# Tuning a minibinder against a Selenomonas helix-turn-helix protein

A tyrosine on one of the target's strands marks the centre of this binding site, with other aromatic rings nearby and charged side chains on either flank. The target is a DNA-binding helix-turn-helix protein from Selenomonas, and the binder is a 71-residue minibinder whose second helix supplies most of the starting interface.

Target sequence: MYKEVIPMKFGEKLKALREKHHLTQTDVAKELGVTQRAISYYENNNVAPNDPEALNKLAKLFEITLDELLNNDGQKSKLHKLIEKLLLDTERNYLEWRTAADAGFFDPDEAWFDPIDTFNLEDFSRYDGYSFSARESYLAYYRGGGYLIAKLISPEGEVDIALFIFIYRKFSFIANKDSIKKIDDLYLLLLNSSGEVDSFIDEYLSDHPDDIPF

Starting binder sequence: NFSNVPQMTDEEIEEAKALFREIFRIEKILENDPSLGEEERAALSEAFDLAIVDANDFQWQVDQKRIRERQ

Here is the predicted structure of the unmutated complex.
Amino acid sequence: MYKEVIPMKFGEKLKALREKHHLTQTDVAKELGVTQRAISYYENNNVAPNDPEALNKLAKLFEITLDELLNNDGQKSKLHKLIEKLLLDTERNYLEWRTAADAGFFDPDEAWFDPIDTFNLEDFSRYDGYSFSARESYLAYYRGGGYLIAKLISPEGEVDIALFIFIYRKFSFIANKDSIKKIDDLYLLLLNSSGEVDSFIDEYLSDHPDDIPF
Amino acid sequence: NFSNVPQMTDEEIEEAKALFREIFRIEKILENDPSLGEEERAALSEAFDLAIVDANDFQWQVDQKRIRERQ
């Protein structure tokens, strides 16, 4: 009954997942847009792809979360470490966030550049047909670029939360809330800190100043 | 509480304006000057990207200064 818990290395996990789903290395290679040789290399050398889109495709293909895919041998991926650091720095107030709609605030009498002006969802095929809600999204600068936590809404009204990075005018997709749960935790932290909850509480207290629930 | 817009000093505002004017100066040349050759256009496109990096970095530095002042 007792099962010894030995963390699988990435290549061993990839092979086990592939075989569980009755897929060949060529099948997986086709899905990722790489060669069968690249899949064999990953499996035999315990090396994960560096490309976030490849990792997200693997997680989707094997019906697991990106966290489950990347939590190998007790070591965390660069993406997971990045998101943990963003969450920690946000909790410690080491990173200044603003809504994406208010990013790059400047004098309204002159034209100014805002990095969000170059954010174009048409550059990202995974979000074809989605709309971007700038006032419900958050942006933080870091050196010559920064981070965007984007609220994205499908034509059917389905909501996704995604992390992007940017430098100068180019944005790159990193992960979304379904692939790394901590992205949703970060978004909720930012949402709760934005004053919307505080405004709701103030409105309620104004209506019933002597009758506080709880 | 969460702050949506970091406050800038008058000096920081003027520096931001100078940075953004440089971005828009280059943008207008790239969009409107029909006499640009390929080499000139490539050089100005790189200068445009670097001007944006400088503006982003300036905003980050202001953010860090405000954070340190609150701590």

Every structure and outcome here comes from computational prediction, and none is measured in a laboratory. Each step makes its substitutions in the best design so far and is judged against that design.

## Step 1: F2→V and F24→R

The binder's F2, in the N-terminal loop, rests on target R98, while F24 in the first helix lies against target A111. With both replaced, predicted affinity rises, and the pair is kept.

V2 settles among target W97, Y138, L190 and S194, and R24 only grazes E110 and W112. A compact hydrophobic side chain may suit the largely nonpolar patch around V2, though either substitution could be responsible.

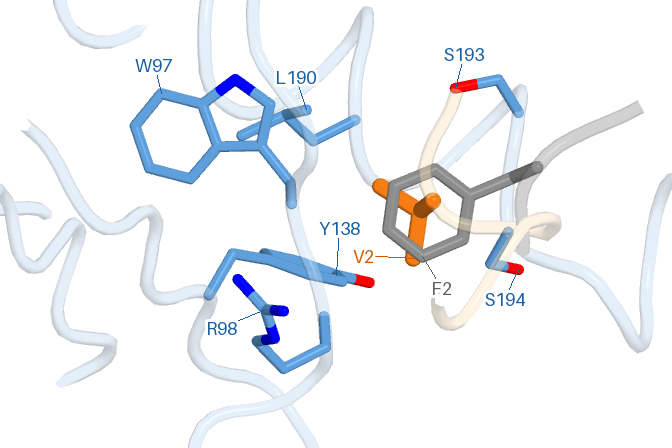
F2→V near target W97, R98, Y138 and L190, with the old side chain gray, the new one orange and target residues blue. Throughout, dashed lines are the polar contacts of just the one model drawn; the text goes by what most predictions agree on, which may be fewer bonds.

## Step 2: K17→F and D63→Y

K17, in the binder's first helix, forms a salt bridge with target D107 and touches E110. D63, in the second, pairs with target R98 and lies against E96. The variant ranks far worse and is dropped.

The prediction cannot place this binder reliably. Exchanging both charges for bulky rings probably costs the salt bridges that help position it.

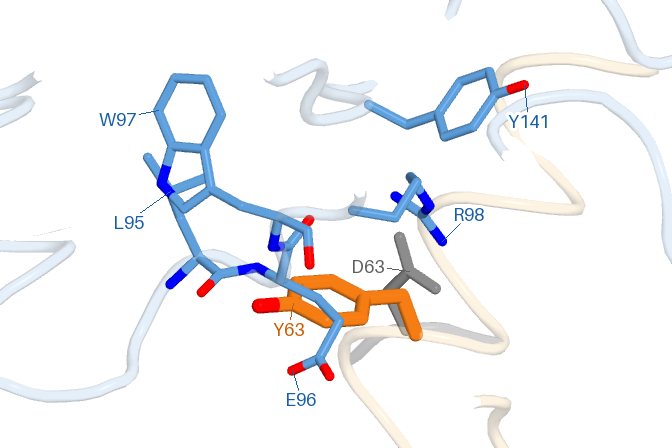
D63→Y, laid onto the earlier design's pose, beside target E96, R98 and Y141.

## Step 3: P6→N and D63→Y

Here the replacement of binder D63, the partner of target R98, accompanies a change at P6, a loop residue that just brushes target E96. The design comes out far behind in the prediction.

No dependable binding arrangement emerges. Tyrosine at 63 is common to this step and the previous one, making it the likelier cause.

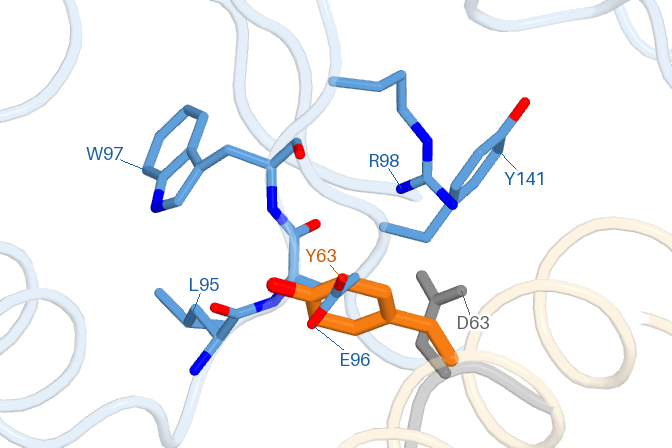
D63→Y superimposed on the earlier pose, with target L95, E96, W97 and R98.

## Step 4: I67→R and R70→P

Near the end of the binder's second helix, I67 covers target Y94, L95 and E96, and R70 makes a salt bridge with E96. The modelled interaction gets much weaker, so neither substitution stays.

R67 touches target N93 and Y94 and hydrogen-bonds to the N93 backbone, while P70 has no stable partner. Binder Q64 loses its hydrogen bond to the Y94 backbone, although N1, S3 and M8 gain contacts. The missing salt bridge and proline's tendency to disrupt helices plausibly outweigh those gains.

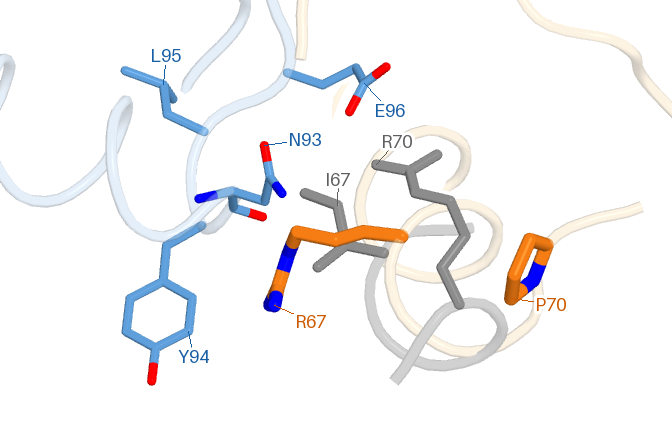
I67→R and R70→P alongside target N93, Y94, L95 and E96.

## Step 5: N1→G and V2→F

Binder N1 hydrogen-bonds to the backbone of target T90, and V2 occupies the patch around W97, Y138 and L190. Predicted affinity is essentially unchanged, and the best design so far stands.

G1 only skims target E96 and S193, while F2 reaches W97, Y138, S193 and S194. The terminus seems tolerant here, unless opposing effects cancel.

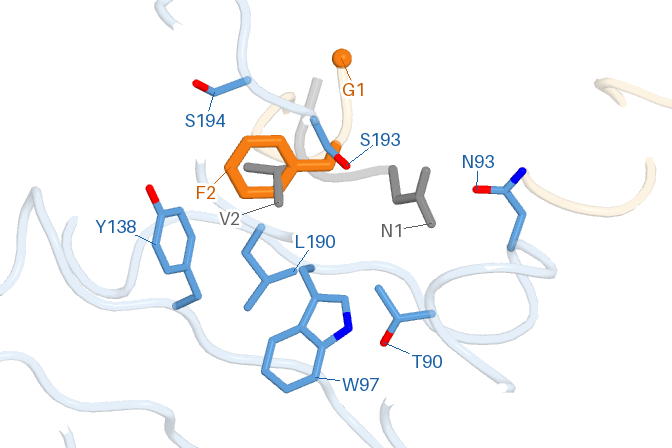
V2→F and N1→G with target T90, W97, Y138 and S193.

## Step 6: V2→F and N56→F

Binder V2 sits in the same patch. N56, midway along the second helix, touches target Y141 and hydrogen-bonds to the G144 backbone. This variant ranks about level and is not adopted.

F2 retains valine's partners and adds S193. F56 spreads across target F113, P115, Y141, G144, F166 and Y168, but the hydrogen bond disappears, as does binder F20's contact with A111. Those losses may offset the broader packing.

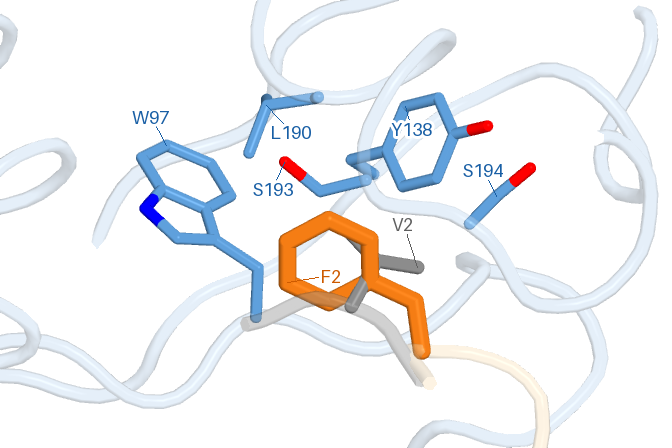
V2→F among target W97, Y138, L190, S193 and S194.

## Step 7: N1→F and D63→H

These substitutions replace the binder residues that hydrogen-bond to target T90 and pair with R98. Predicted affinity falls sharply, and both are discarded.

The binder's position becomes uncertain. Histidine, like tyrosine, lacks the negative charge that complements R98. Since N1 gives way to glycine without evident cost in step 5, suspicion falls mainly on position 63.

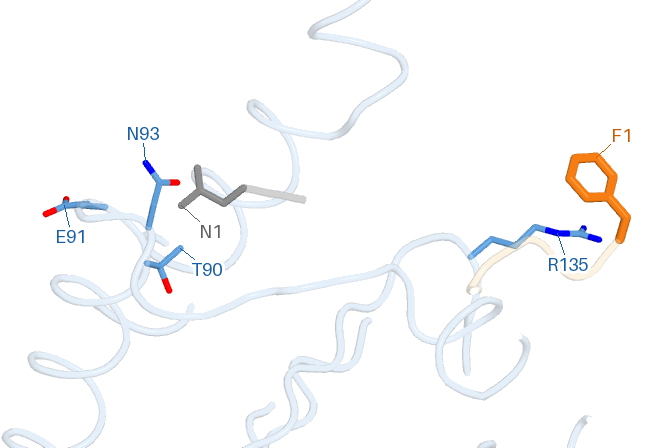
N1→F, overlaid on the earlier design's pose, near target T90, E91, N93 and R135.

## Step 8: D49→Y and I67→R

On the binder's second helix, D49 rests on target Y168 and forms a salt bridge with R169, while I67 lies along Y94, L95 and E96. The pair is predicted to impair binding severely.

There is no trustworthy structure to inspect. Losing the salt bridge is a plausible cause, but R67 also features in the setback of step 4.

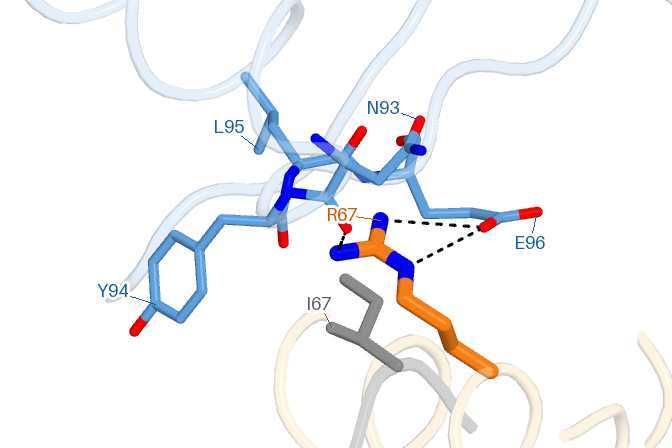
I67→R beside target N93, Y94, L95 and E96.

## Step 9: V53→K and N56→Y

Binder V53 touches target Y168. One helical turn away, N56 meets Y141 and hydrogen-bonds to the G144 backbone. The variant comes out ahead in the prediction and becomes the best design so far.

K53 keeps the Y168 contact and adds G144, and Y56 nestles against target F113, P115, Y141, G144, F166 and Y168. A ring probably fills this aromatic pocket better than asparagine does. Phenylalanine reaches the same residues in step 6 without a gain, so the hydroxyl, the lysine or the retained V2 may make the difference.

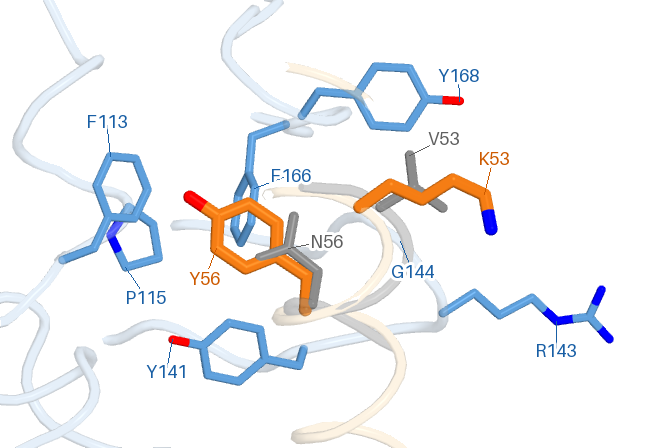
N56→Y and V53→K with target F113, Y141, G144, F166 and Y168.

## Step 10: F48→Y and Y56→F

A hydroxyl is added to binder F48, which leans on target R169 from the second helix, and removed from Y56 in the aromatic pocket. The modelled interaction gets weaker, and the pair is set aside.

F56 keeps all of tyrosine's neighbours, whereas Y48 has no lasting contact. That points toward position 48, although a contribution from the Y56 hydroxyl remains possible.

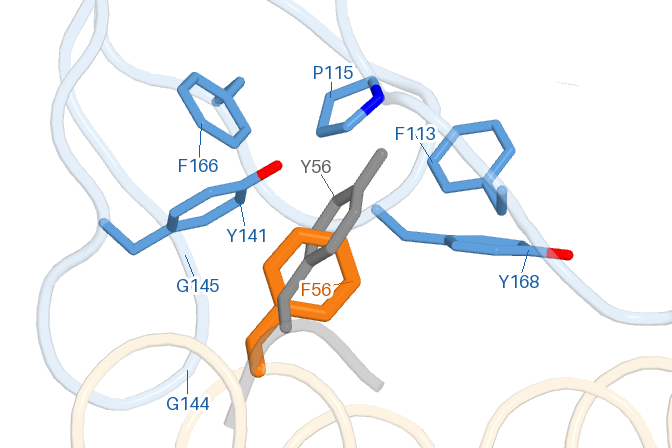
Y56→F amid target F113, P115, Y141, F166 and Y168.

## Step 11: D57→L and Q59→D

In the binder's second helix, D57 lies against target R143, and their backbones share a hydrogen bond. Q59 touches target F105 and Y141. The result ranks far worse.

No reliable complex is predicted. Leucine may forfeit an attraction to R143, and aspartate at 59 may put a poorly solvated charge against aromatic rings.

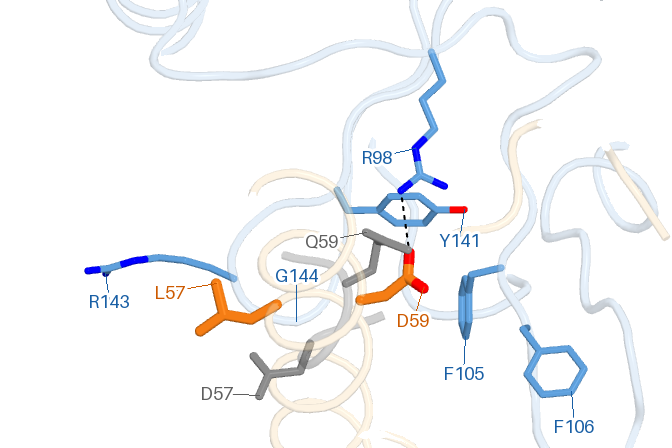
Q59→D and D57→L near target F105, Y141 and R143.

## Step 12: V2→F and I52→F

Binder V2 now touches target Y138 and L190, and I52 in the second helix fits between F113, Y168 and R169. With phenylalanine at both positions, predicted affinity falls steeply.

The binder has no well-defined placement. Because F2 is tolerated in steps 5 and 6, crowding at position 52 is the more likely problem.

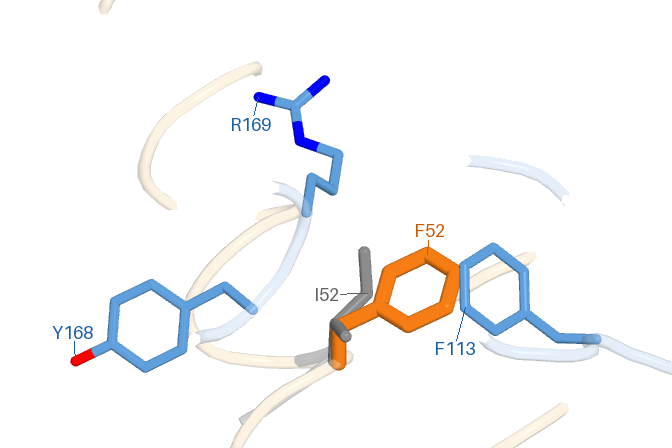
I52→F, placed on the earlier design's pose, with target F113, Y168 and R169.

## Step 13: V2→F and R24→F

Restoring the binder's starting phenylalanines removes V2 from target Y138 and L190 and replaces R24, which now hydrogen-bonds to the W112 backbone. The reversal is predicted to impair binding, so V2 and R24 remain.

F24 lies against target A111, W112 and F113, and binder I67 gains contact with E96, but F2 merely brushes S194 and G195. Leaving the nonpolar patch, losing the hydrogen bond, or both could explain the decline.

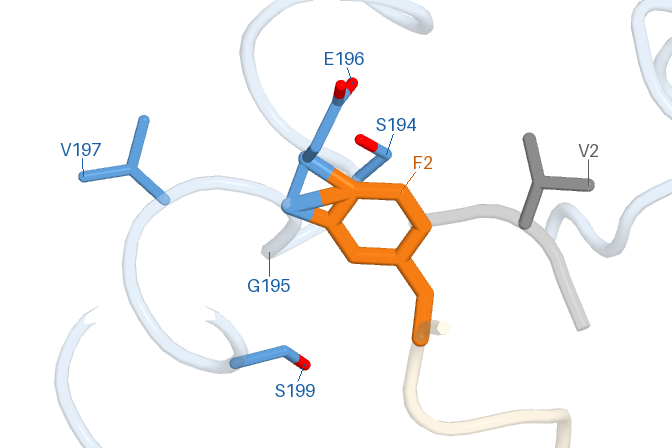
V2→F, with the old binder laid onto the new pose, near target S194 and G195.

## Step 14: A16→G and F48→L

A16, in the binder's first helix, touches target F105, and F48 rests against R169. The modelled interaction gets stronger, and both substitutions are carried forward.

G16 has no consistent partner, while L48 stays on R169. Elsewhere, binder V2 regains target S194 and Y56 loses Y168. These small shifts do not clearly explain the gain.

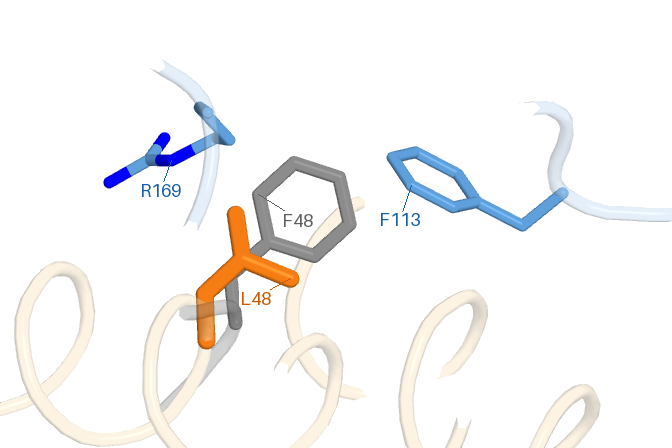
F48→L beside target F113 and R169.

## Step 15: Y56→G and R70→L

Binder Y56 fills the pocket lined by target F113, P115, Y141, G144, G145 and F166, and R70 pairs with E96. This design comes out far behind in the prediction and is not kept.

G56 scarcely reaches the target, and L70 makes no stable contact. Binder A55 and D57 pick up contacts, while S45 and K53 lose some. An emptied pocket, a more flexible helix and a missing salt bridge could all contribute.

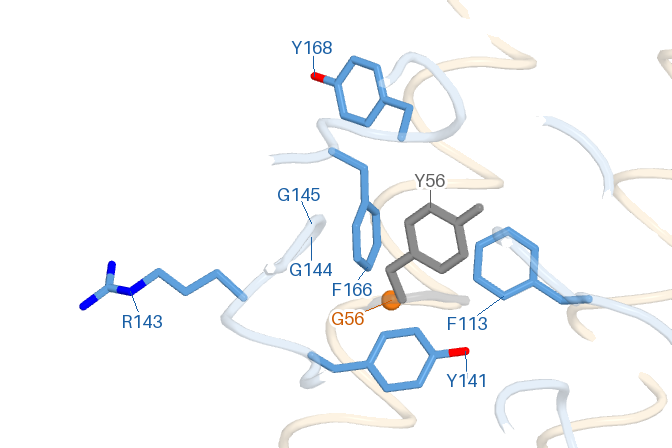
Y56→G with target F113, Y141, G144 and F166.

## What this target wants

The best design overall comes from step 14. It carries F2→V, A16→G, F24→R, F48→L, V53→K and N56→Y, ranks far better than the start, and has a confidently predicted interface.

Final binder sequence: NVSNVPQMTDEEIEEGKALFREIRRIEKILENDPSLGEEERAALSEALDLAIKDAYDFQWQVDQKRIRERQ

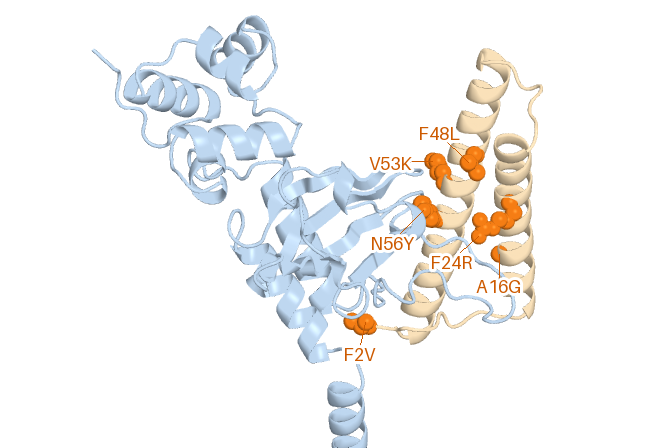
The final complex, with the target pale blue, the binder pale orange and side chains that differ from the start as orange spheres.

The predictions favor a helix with a well-packed centre and charged anchors on both sides, although paired substitutions leave each position's role an inference. In the centre, they favor binder tyrosine at 56 in the pocket by target Y141, with isoleucine at 52, lysine at 53 and leucine at 48. Binder D57, Q59 and W60 cover target Y141 to R143, while F20 and I23 meet F113. At the edges, valine at 2 with arginine at 24 is preferred to phenylalanine at both, and isoleucine at 67 suits target Y94 and L95.

The apparent anchors are binder D49, D63 and R70, paired with target R169, R98 and E96 respectively, and the evidence is strongest for D63. The predictions argue against removing those charges, crowding position 52 with a ring, shrinking 56 to glycine, placing arginine at 67, or combining leucine at 57 with aspartate at 59.